Researcher: I'd like to learn what the HD domain-containing protein from Bacillota wants from a small binder. Here are the two chains.
Target: MDCLQKIWEHPLYQEHYRKLQKLERERELCCHTLEHFLDVARLTYIYALEEGLSVSRKVIYAAGLLHDIGKDLQYTDGIPHEESSAQIAARILPDCEVSREEQEIIVDLILTHRKKKKACKARLNELFYKADKGSRNCLICPASSQCSWSDEKKNLKIHY
Starting binder, 63 residues: SLYEGWTRDEARVLYRAHLRSHARENGQLIATASPAIVRRFRRRFRRERPRLAARLERVLGLQ

Backbone model:
């Protein structure tokens, strides 16, 4: 039984994922798709391996899948999506054969992924923040003019 | 809404994740922190998110 597949197939995950896709497409926003979630996970894991960190691939990929899932509630209710995503994750993860300690680590990654200051002082959290920021392909994003990111934050040059 | 009425287990995960986040902002690991340090992070969480902390603590019996 694959924990990541259980997260993806979870009814609550699918509910929020569908709402998120619909909202971003209807409003012509920068889309937060499964491709983005997996890119964040892959980049985090690559960075961790390059630095020789002892990390859980399961934890990293679970955090990737879940970190933006509550963004639909940010669009509709104004809830900061790291907070709504954390609450959704806390509801989903117990059904996915994820230990309590793993759940706490995943939810902490989610809570800190939007702020560099909150991510610093733990290397995995810093790499997750870096991967989340670095995974967006802003050069070809059709919603670039509507994006809330400053030009400094946008990925306007090709980097590793 | 969907995110009220936490079970005790859900509340524990959320509460401890918030404490980890505050500990990390101060360069500390909650897993190795002394009881005095843990109490400091609980107080900080209560100051920054008083409603959330109170709800989670009520479910967890941390009065």
């Amino acid at each position: 039984m694959d924990c990541l597949q259980k997260i993806w197939e979870h009814p609550l995950y699918q509910e929020h994922y569908r709402k998120l896709q619909k909202l971003e497409r209807e409003r012509e926003l920068c889309c937060h798709t499964l491709e983005h979630f997996l890119d964040v996970a892959r980049l985090t894991y690559i960075y961790a391996l390059e630095e020789g960190l002892s990390v859980s691939r399961k934890v990293i990929y679970a955090a990737g899948l879940l970190h933006d899932i509550g963004k639909d509630l940010q669009y509709t209710d104004g809830i900061p999506h790291e907070e709504s995503s954390a609450q959704i994750a806390a509801r989903i993860l117990p059904d996915c054969e994820v230990s309590r300690e793993e759940q706490e680590i995943i939810v902490d990654l989610i809570l800190t992924h939007r702020k560099k200051k909150k991510a610093c002082k733990a290397r995995l959290n810093e790499l997750f923040y870096k991967a989340d920021k670095g995974s967006r392909n802003c050069l070809i994003c059709p919603a670039s003019s509507q994006c809330s990111w400053s030009d400094e934050k946008k990925n306007l040059k090709i980097h590793y | 809404s969907l995110y009220e009425g936490w079970t005790r287990d859900e509340a524990r995960v959320l509460y401890r994740a918030h404490l980890r986040s505050h500990a990390r902002e101060n360069g500390q690991l909650i897993a190795t922190a002394s009881p005095a340090i843990v109490r400091r992070f609980r107080r900080r969480f209560r100051r920054e998110r008083p409603r959330l902390a109170a709800r989670l603590e009520r479910v967890l019996g941390l009065q």
How does this design sit?

Modeller: Mostly through its first helix, which lies against helices of the target. Near the start of the chain, the binder's Y3 touches the target's Q87. On helix 1, the binder's D9 pairs with the target's R100, E10 with R91, R16 with E104 and R24 with D108. Between those charges, the binder's V13, L14, A17 and H18 fill in against the target's Q103, A86, V107 and L111. From a loop further along, the binder's R49 reaches the target's E83. One awkward spot is the binder's R12, which sits close to the target's R100, positive beside positive. Keep in mind that every structure and every outcome we discuss is computed; nobody has measured binding here. I'll call the best design so far the reference.

Researcher: E25 is near the end of helix 1. Does E25D strengthen or weaken the complex with the target?

Modeller: Neither, by prediction, so the reference stays. E25 has no steady contact with the target, and D25 only grazes A119. The replacement keeps the negative charge and shortens the side chain, which probably changes little here. The binder's R24 does lose its contact with the target's N125.

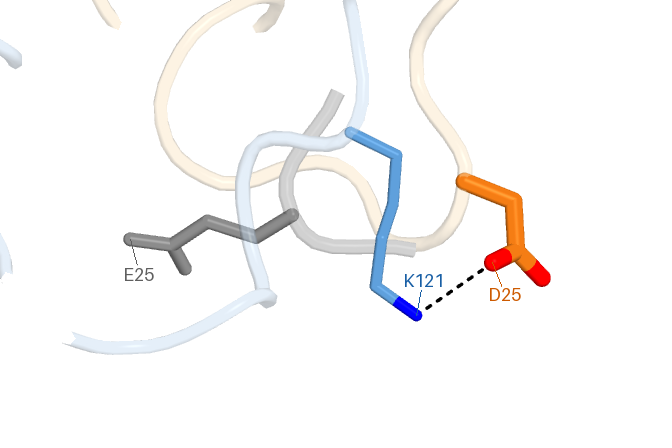
E25D in close-up, with the old side chain in gray, the new one in orange and the target's K121 in blue. Dashes in these pictures mark polar contacts in a single prediction; a bond that most other predictions lack is treated as absent in the text.

Researcher: Quick one: does L2D, in the loop before helix 1, make the binder bind better?

Modeller: No, it is predicted to bind worse, and the reference is kept. L2 brushes the target's R91. For D2 the model gives no pose firm enough to read contacts from. My inference is that a charged side chain gives up the greasy character this spot uses.

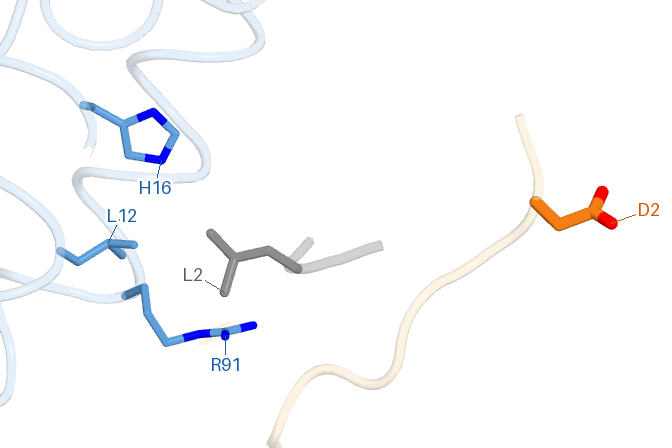
L2D laid onto the earlier design's pose, with the target's L12, H16 and R91.

Researcher: V13 is on helix 1, facing the target. Is the V13E mutant a better binder?

Modeller: A worse one, according to the prediction, so we stay with the reference. V13 rests against the target's Q103 and E104. The mutant's pose is too uncertain to say what E13 touches, but bringing an acid towards the acidic E104 likely costs something.

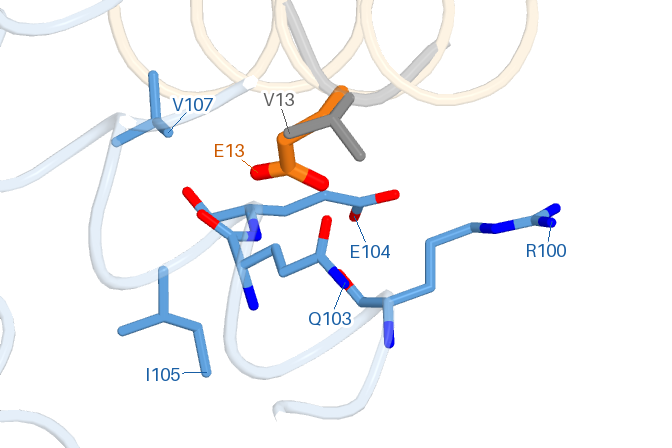
V13E laid onto the earlier design's pose, with the target's R100, Q103, E104, I105 and V107.

Researcher: One turn further along is A17. Is binding worse or better with A17S?

Modeller: Worse, the model expects, and the reference holds its place. A17 is a small, nonpolar residue nestled against the target's V107 and D108. Serine is nearly as small but polar, which may suit the V107 side less well. The mutant's pose is not reliable enough to check.

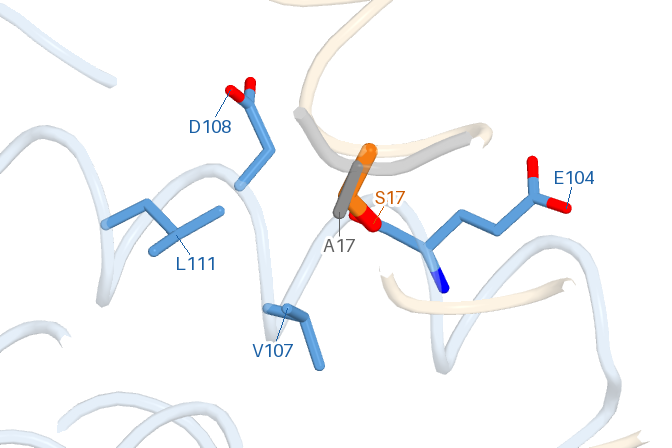
A17S in close-up, with the target's E104, V107, D108 and L111.

Researcher: And at the same position, can you tell me whether A17W damages the interface?

Modeller: Yes, predicted binding suffers, and the reference is unchanged. Here the replacement is nonpolar but very large. Again there is no trustworthy pose, so this is inference: where alanine already touches V107 and D108, there is probably little room for so much bulk.

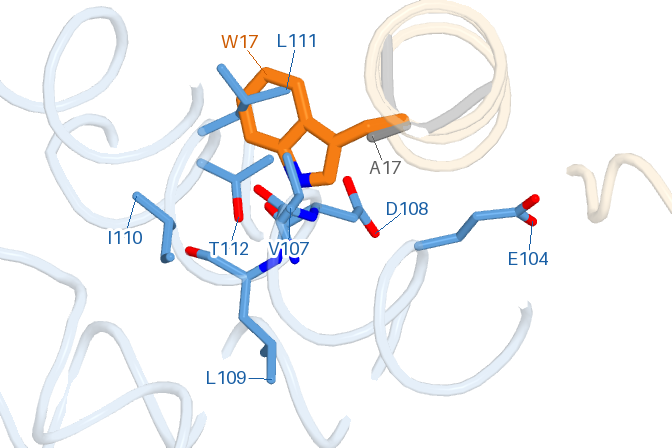
A17W laid onto the earlier design's pose, with the target's E104, V107, D108, L109, I110, L111 and T112.

Researcher: R20 is on helix 1 too, beside two target acids. Is R20L an improvement or a regression over the reference?

Modeller: Neither; it is predicted to perform on par, and it isn't carried forward. R20 lies along the target's E104 and D108, while L20 keeps only D108. Leucine cannot offer a positive charge to those acids, but the binder's S21 gains a hydrogen bond to D108, which may make up for it.

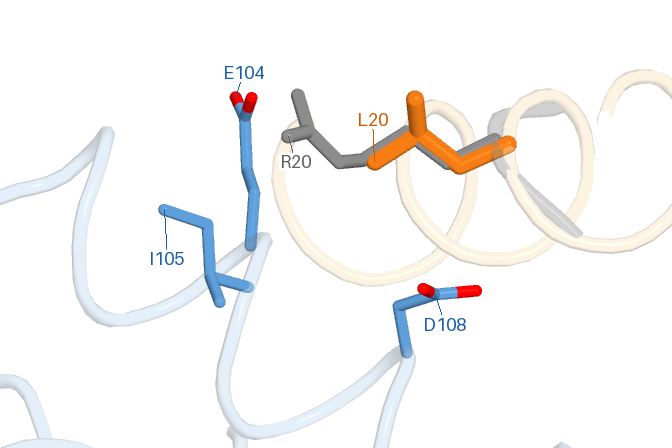
R20L in close-up, with the target's E104, I105 and D108.

Researcher: L29 is in the loop after helix 1. Does L29S strengthen or weaken the complex?

Modeller: It strengthens it, by a large predicted margin, and L29S becomes the reference. Yet neither L29 nor S29 has a steady contact with the target. Elsewhere, the binder's W6 now lies against the target's A90 and R91, and R24 hydrogen-bonds to the backbone of C120. Against that, R12 leaves R100, L14 leaves A90 and R24 leaves N125. Those shifts don't settle the cause. Perhaps a polar side chain simply suits a loop that isn't buried against the target.

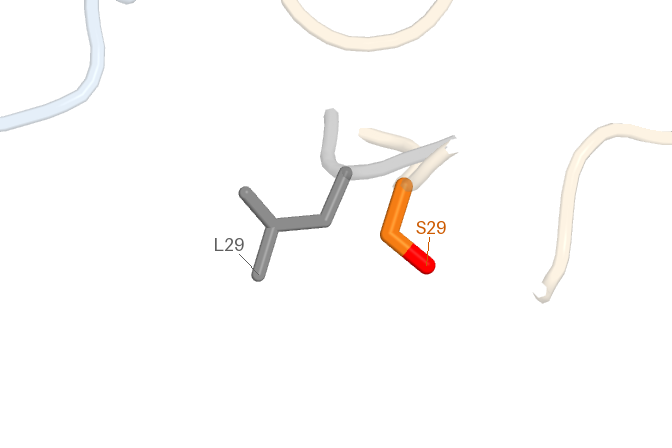
L29S in close-up; no target residue is close enough to be drawn.

Researcher: Back to position 25, now in the new reference. Does E25F make the binder bind better?

Modeller: No, much worse by prediction, so L29S remains the reference. E25 only skims the target's A119 and C120, whereas F25 lies on K121. More touching, then, but the negative charge is gone from a neighbourhood rich in lysines, which is my likeliest reason. The binder's W6 also loses A90 and R91, and R24 loses its bond to C120, while V13 picks up V107 and L14 picks up A90.

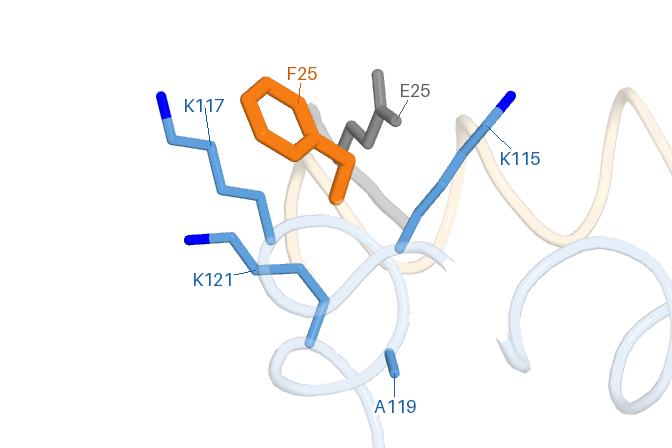
E25F in close-up, with the target's K115, K117, A119 and K121.

Researcher: H18 is on helix 1 against the target's L111. Does H18F make this a better binder?

Modeller: No, a far worse one in the prediction, and the reference stands. The local contact doesn't say why, since H18 and F18 both rest against L111. The losses show up elsewhere: W6 leaves the target's A90, A17 leaves D108, and R24 drops its bond to the backbone of C120. The binder's R49 also ends up near K118, positive against positive.

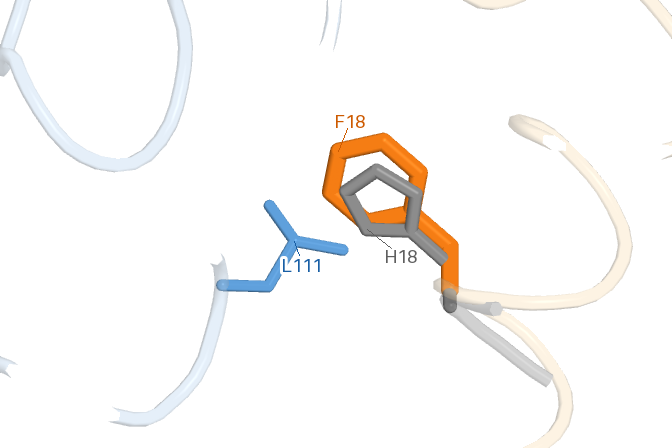
H18F in close-up, with the target's L111.

Researcher: S21 is on helix 1 as well. Is binding worse or better with S21R?

Modeller: Worse, as modelled, so the reference doesn't change. S21 lightly touches the target's D108, T112 and K115. R21 lies against T112 but puts its positive charge close to that of K115, and the repulsion probably hurts.

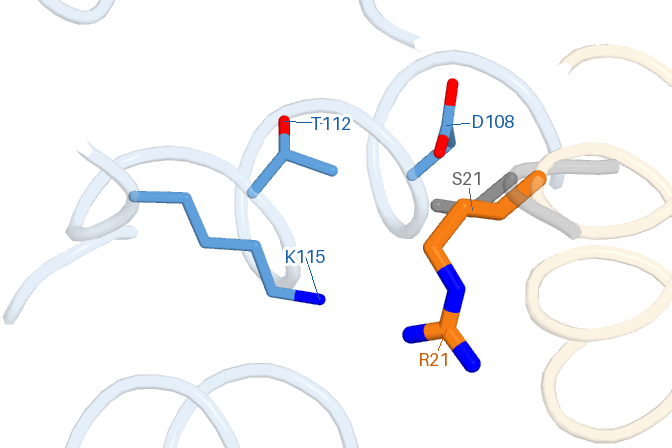
S21R in close-up, with the target's D108, T112 and K115.

Researcher: R49 is in a loop, paired with the target's E83. Would R49Y damage the interface?

Modeller: No, it likely benefits binding, by a plain predicted step, and R49Y joins L29S in the reference. The salt bridge from R49 to E83 goes, but Y49 still lies against E83 and hydrogen-bonds to it. The binder's L2 also gains the target's I88. Tyrosine can offer both a ring and a polar group, which may be enough here, though the contacts alone don't show why it beats a salt bridge.

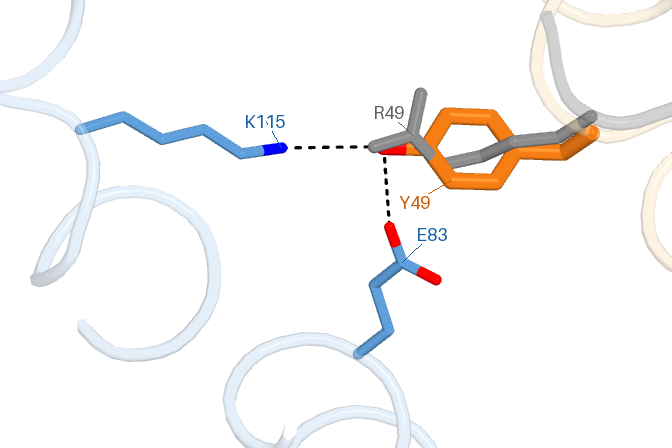
R49Y in close-up, with the target's E83 and K115.

Researcher: E10, early in helix 1, pairs with the target's R91. Is E10Q an improvement or a regression?

Modeller: An improvement, the prediction says, and the reference now carries L29S, R49Y and E10Q. E10 touches A90 and R91 and has a salt bridge to R91. Q10 keeps both neighbours and swaps the salt bridge for a side-chain hydrogen bond to R91's backbone. Glutamine is about the same size without the charge, so it plausibly keeps the fit. Elsewhere the trade is mixed: the binder's L52 gains Q87, while L2 loses I88, Y3 loses Q87 and V13 loses E104.

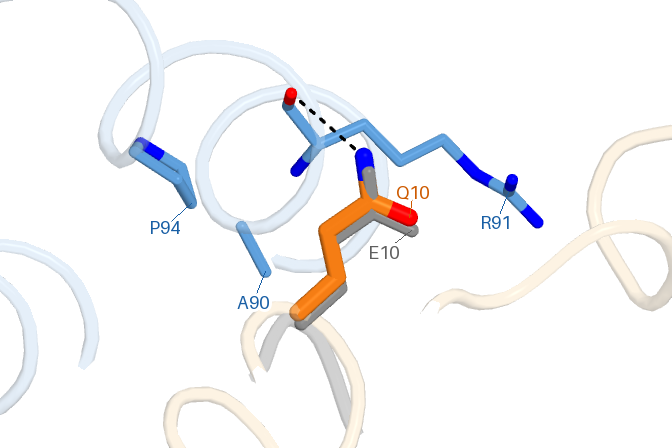
E10Q in close-up, with the target's A90, R91 and P94.

Researcher: Let me retry position 25 in this reference. Does E25F strengthen or weaken the complex now?

Modeller: It weakens it, again by a wide predicted margin, and the reference is kept. This time E25 has a clear salt bridge to the target's K118. F25 spreads over K117, K118 and K121 but cannot pair with any of them. Losing the charge is again the likely cost.

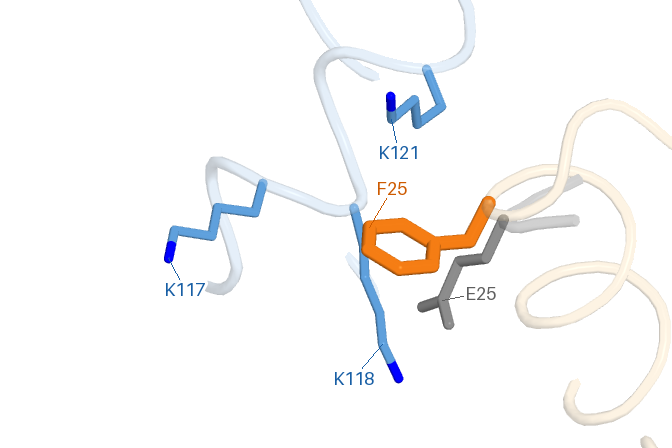
E25F in the later reference, with the target's K117, K118 and K121.

Researcher: And position 2 again: does L2F make the binder bind better?

Modeller: No, predicted binding stays about the same, so the reference keeps L2. Leucine rests on the target's L73, S84 and Q87, and its backbone hydrogen-bonds to R91. Phenylalanine keeps all of that and adds I79, but the binder's W6 loses A90. Both side chains are greasy, which probably explains why the swap is tolerated.

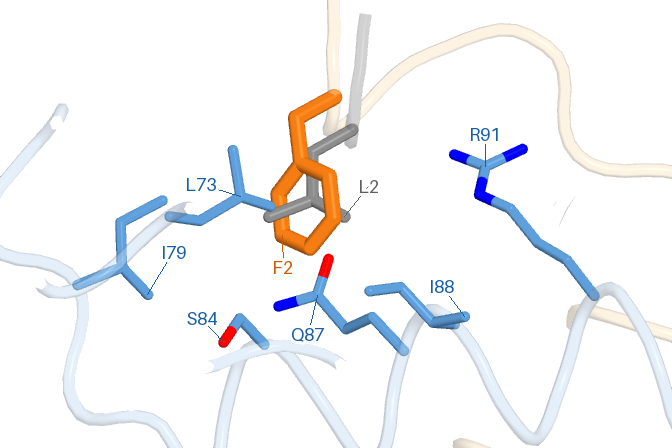
L2F in close-up, with the target's L73, I79, S84, Q87, I88 and R91.

Researcher: Does Y49H, at the loop position facing E83, make this a better binder?

Modeller: It's no different, as far as the model can tell, and the reference keeps Y49. Tyrosine and histidine both rest against the target's E83. An aromatic ring of either kind seems to serve there.

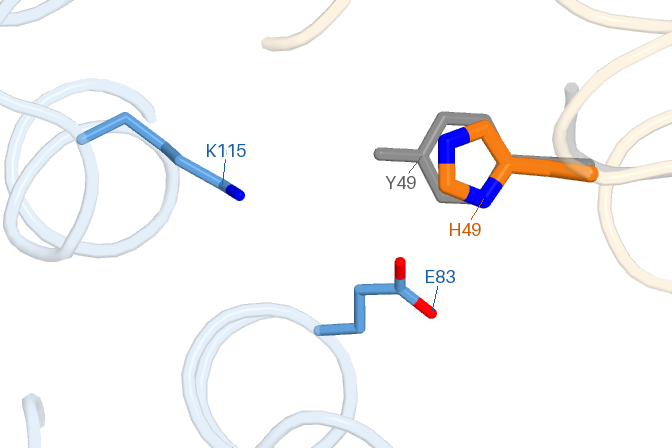
Y49H in close-up, with the target's E83 and K115.

Researcher: E4 is in the loop before helix 1. Is binding worse or better with E4I?

Modeller: Worse, by prediction, and the reference stays as it is. E4 and I4 make the same backbone hydrogen bond to the target's R91, so the contacts don't explain the drop.

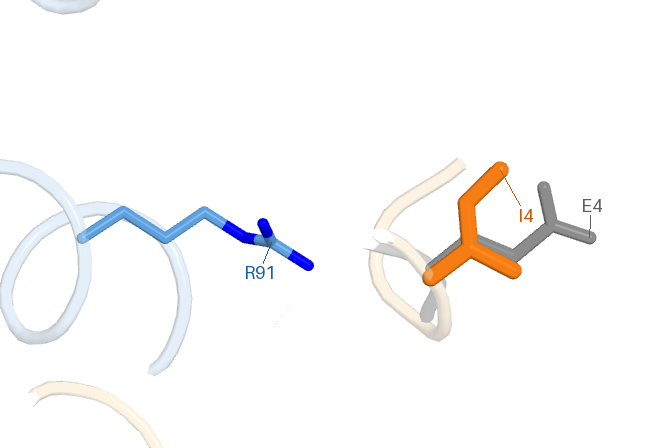
E4I in close-up, with the target's R91.

Researcher: So which design comes out on top?

Modeller: The reference with E10Q, L29S and R49Y. It is predicted to be far better than the start, with a confidently modelled interface.
Final design: SLYEGWTRDQARVLYRAHLRSHARENGQSIATASPAIVRRFRRRFRREYPRLAARLERVLGLQ

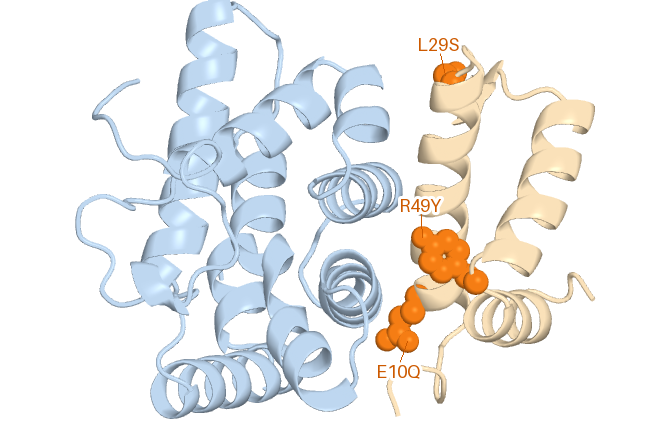
The whole final complex, target in pale blue and binder in pale orange, with the side chains that differ from the start as orange spheres.

Researcher: What does this target want from a binder, then?

Modeller: The predictions favor a first helix that matches its neighbours in charge and size. Arginines at 16, 20 and 24 face the target's acids E104 and D108, though R20L holds level, so 20 looks forgiving. Position 25 wants an acid near the target's lysines: aspartate is tolerated, while phenylalanine fails twice. Position 21 should not add positive charge beside K115.

Between the charges, keep 17 small and nonpolar, 13 uncharged and nonpolar, and 18 as histidine rather than phenylalanine. Position 10 does better with neutral glutamine than with glutamate, even beside an arginine, so a salt bridge isn't always the best choice. In the loops, position 2 wants a greasy side chain, leucine or phenylalanine, and 49 favors an aromatic ring over arginine against E83. W6 and L14 also touch the target in the final model, but no replacement tests them. Keep glutamate over isoleucine at 4, and serine over leucine at 29, with the reasons still open: a residue can matter in the predictions without a side-chain contact to show for it.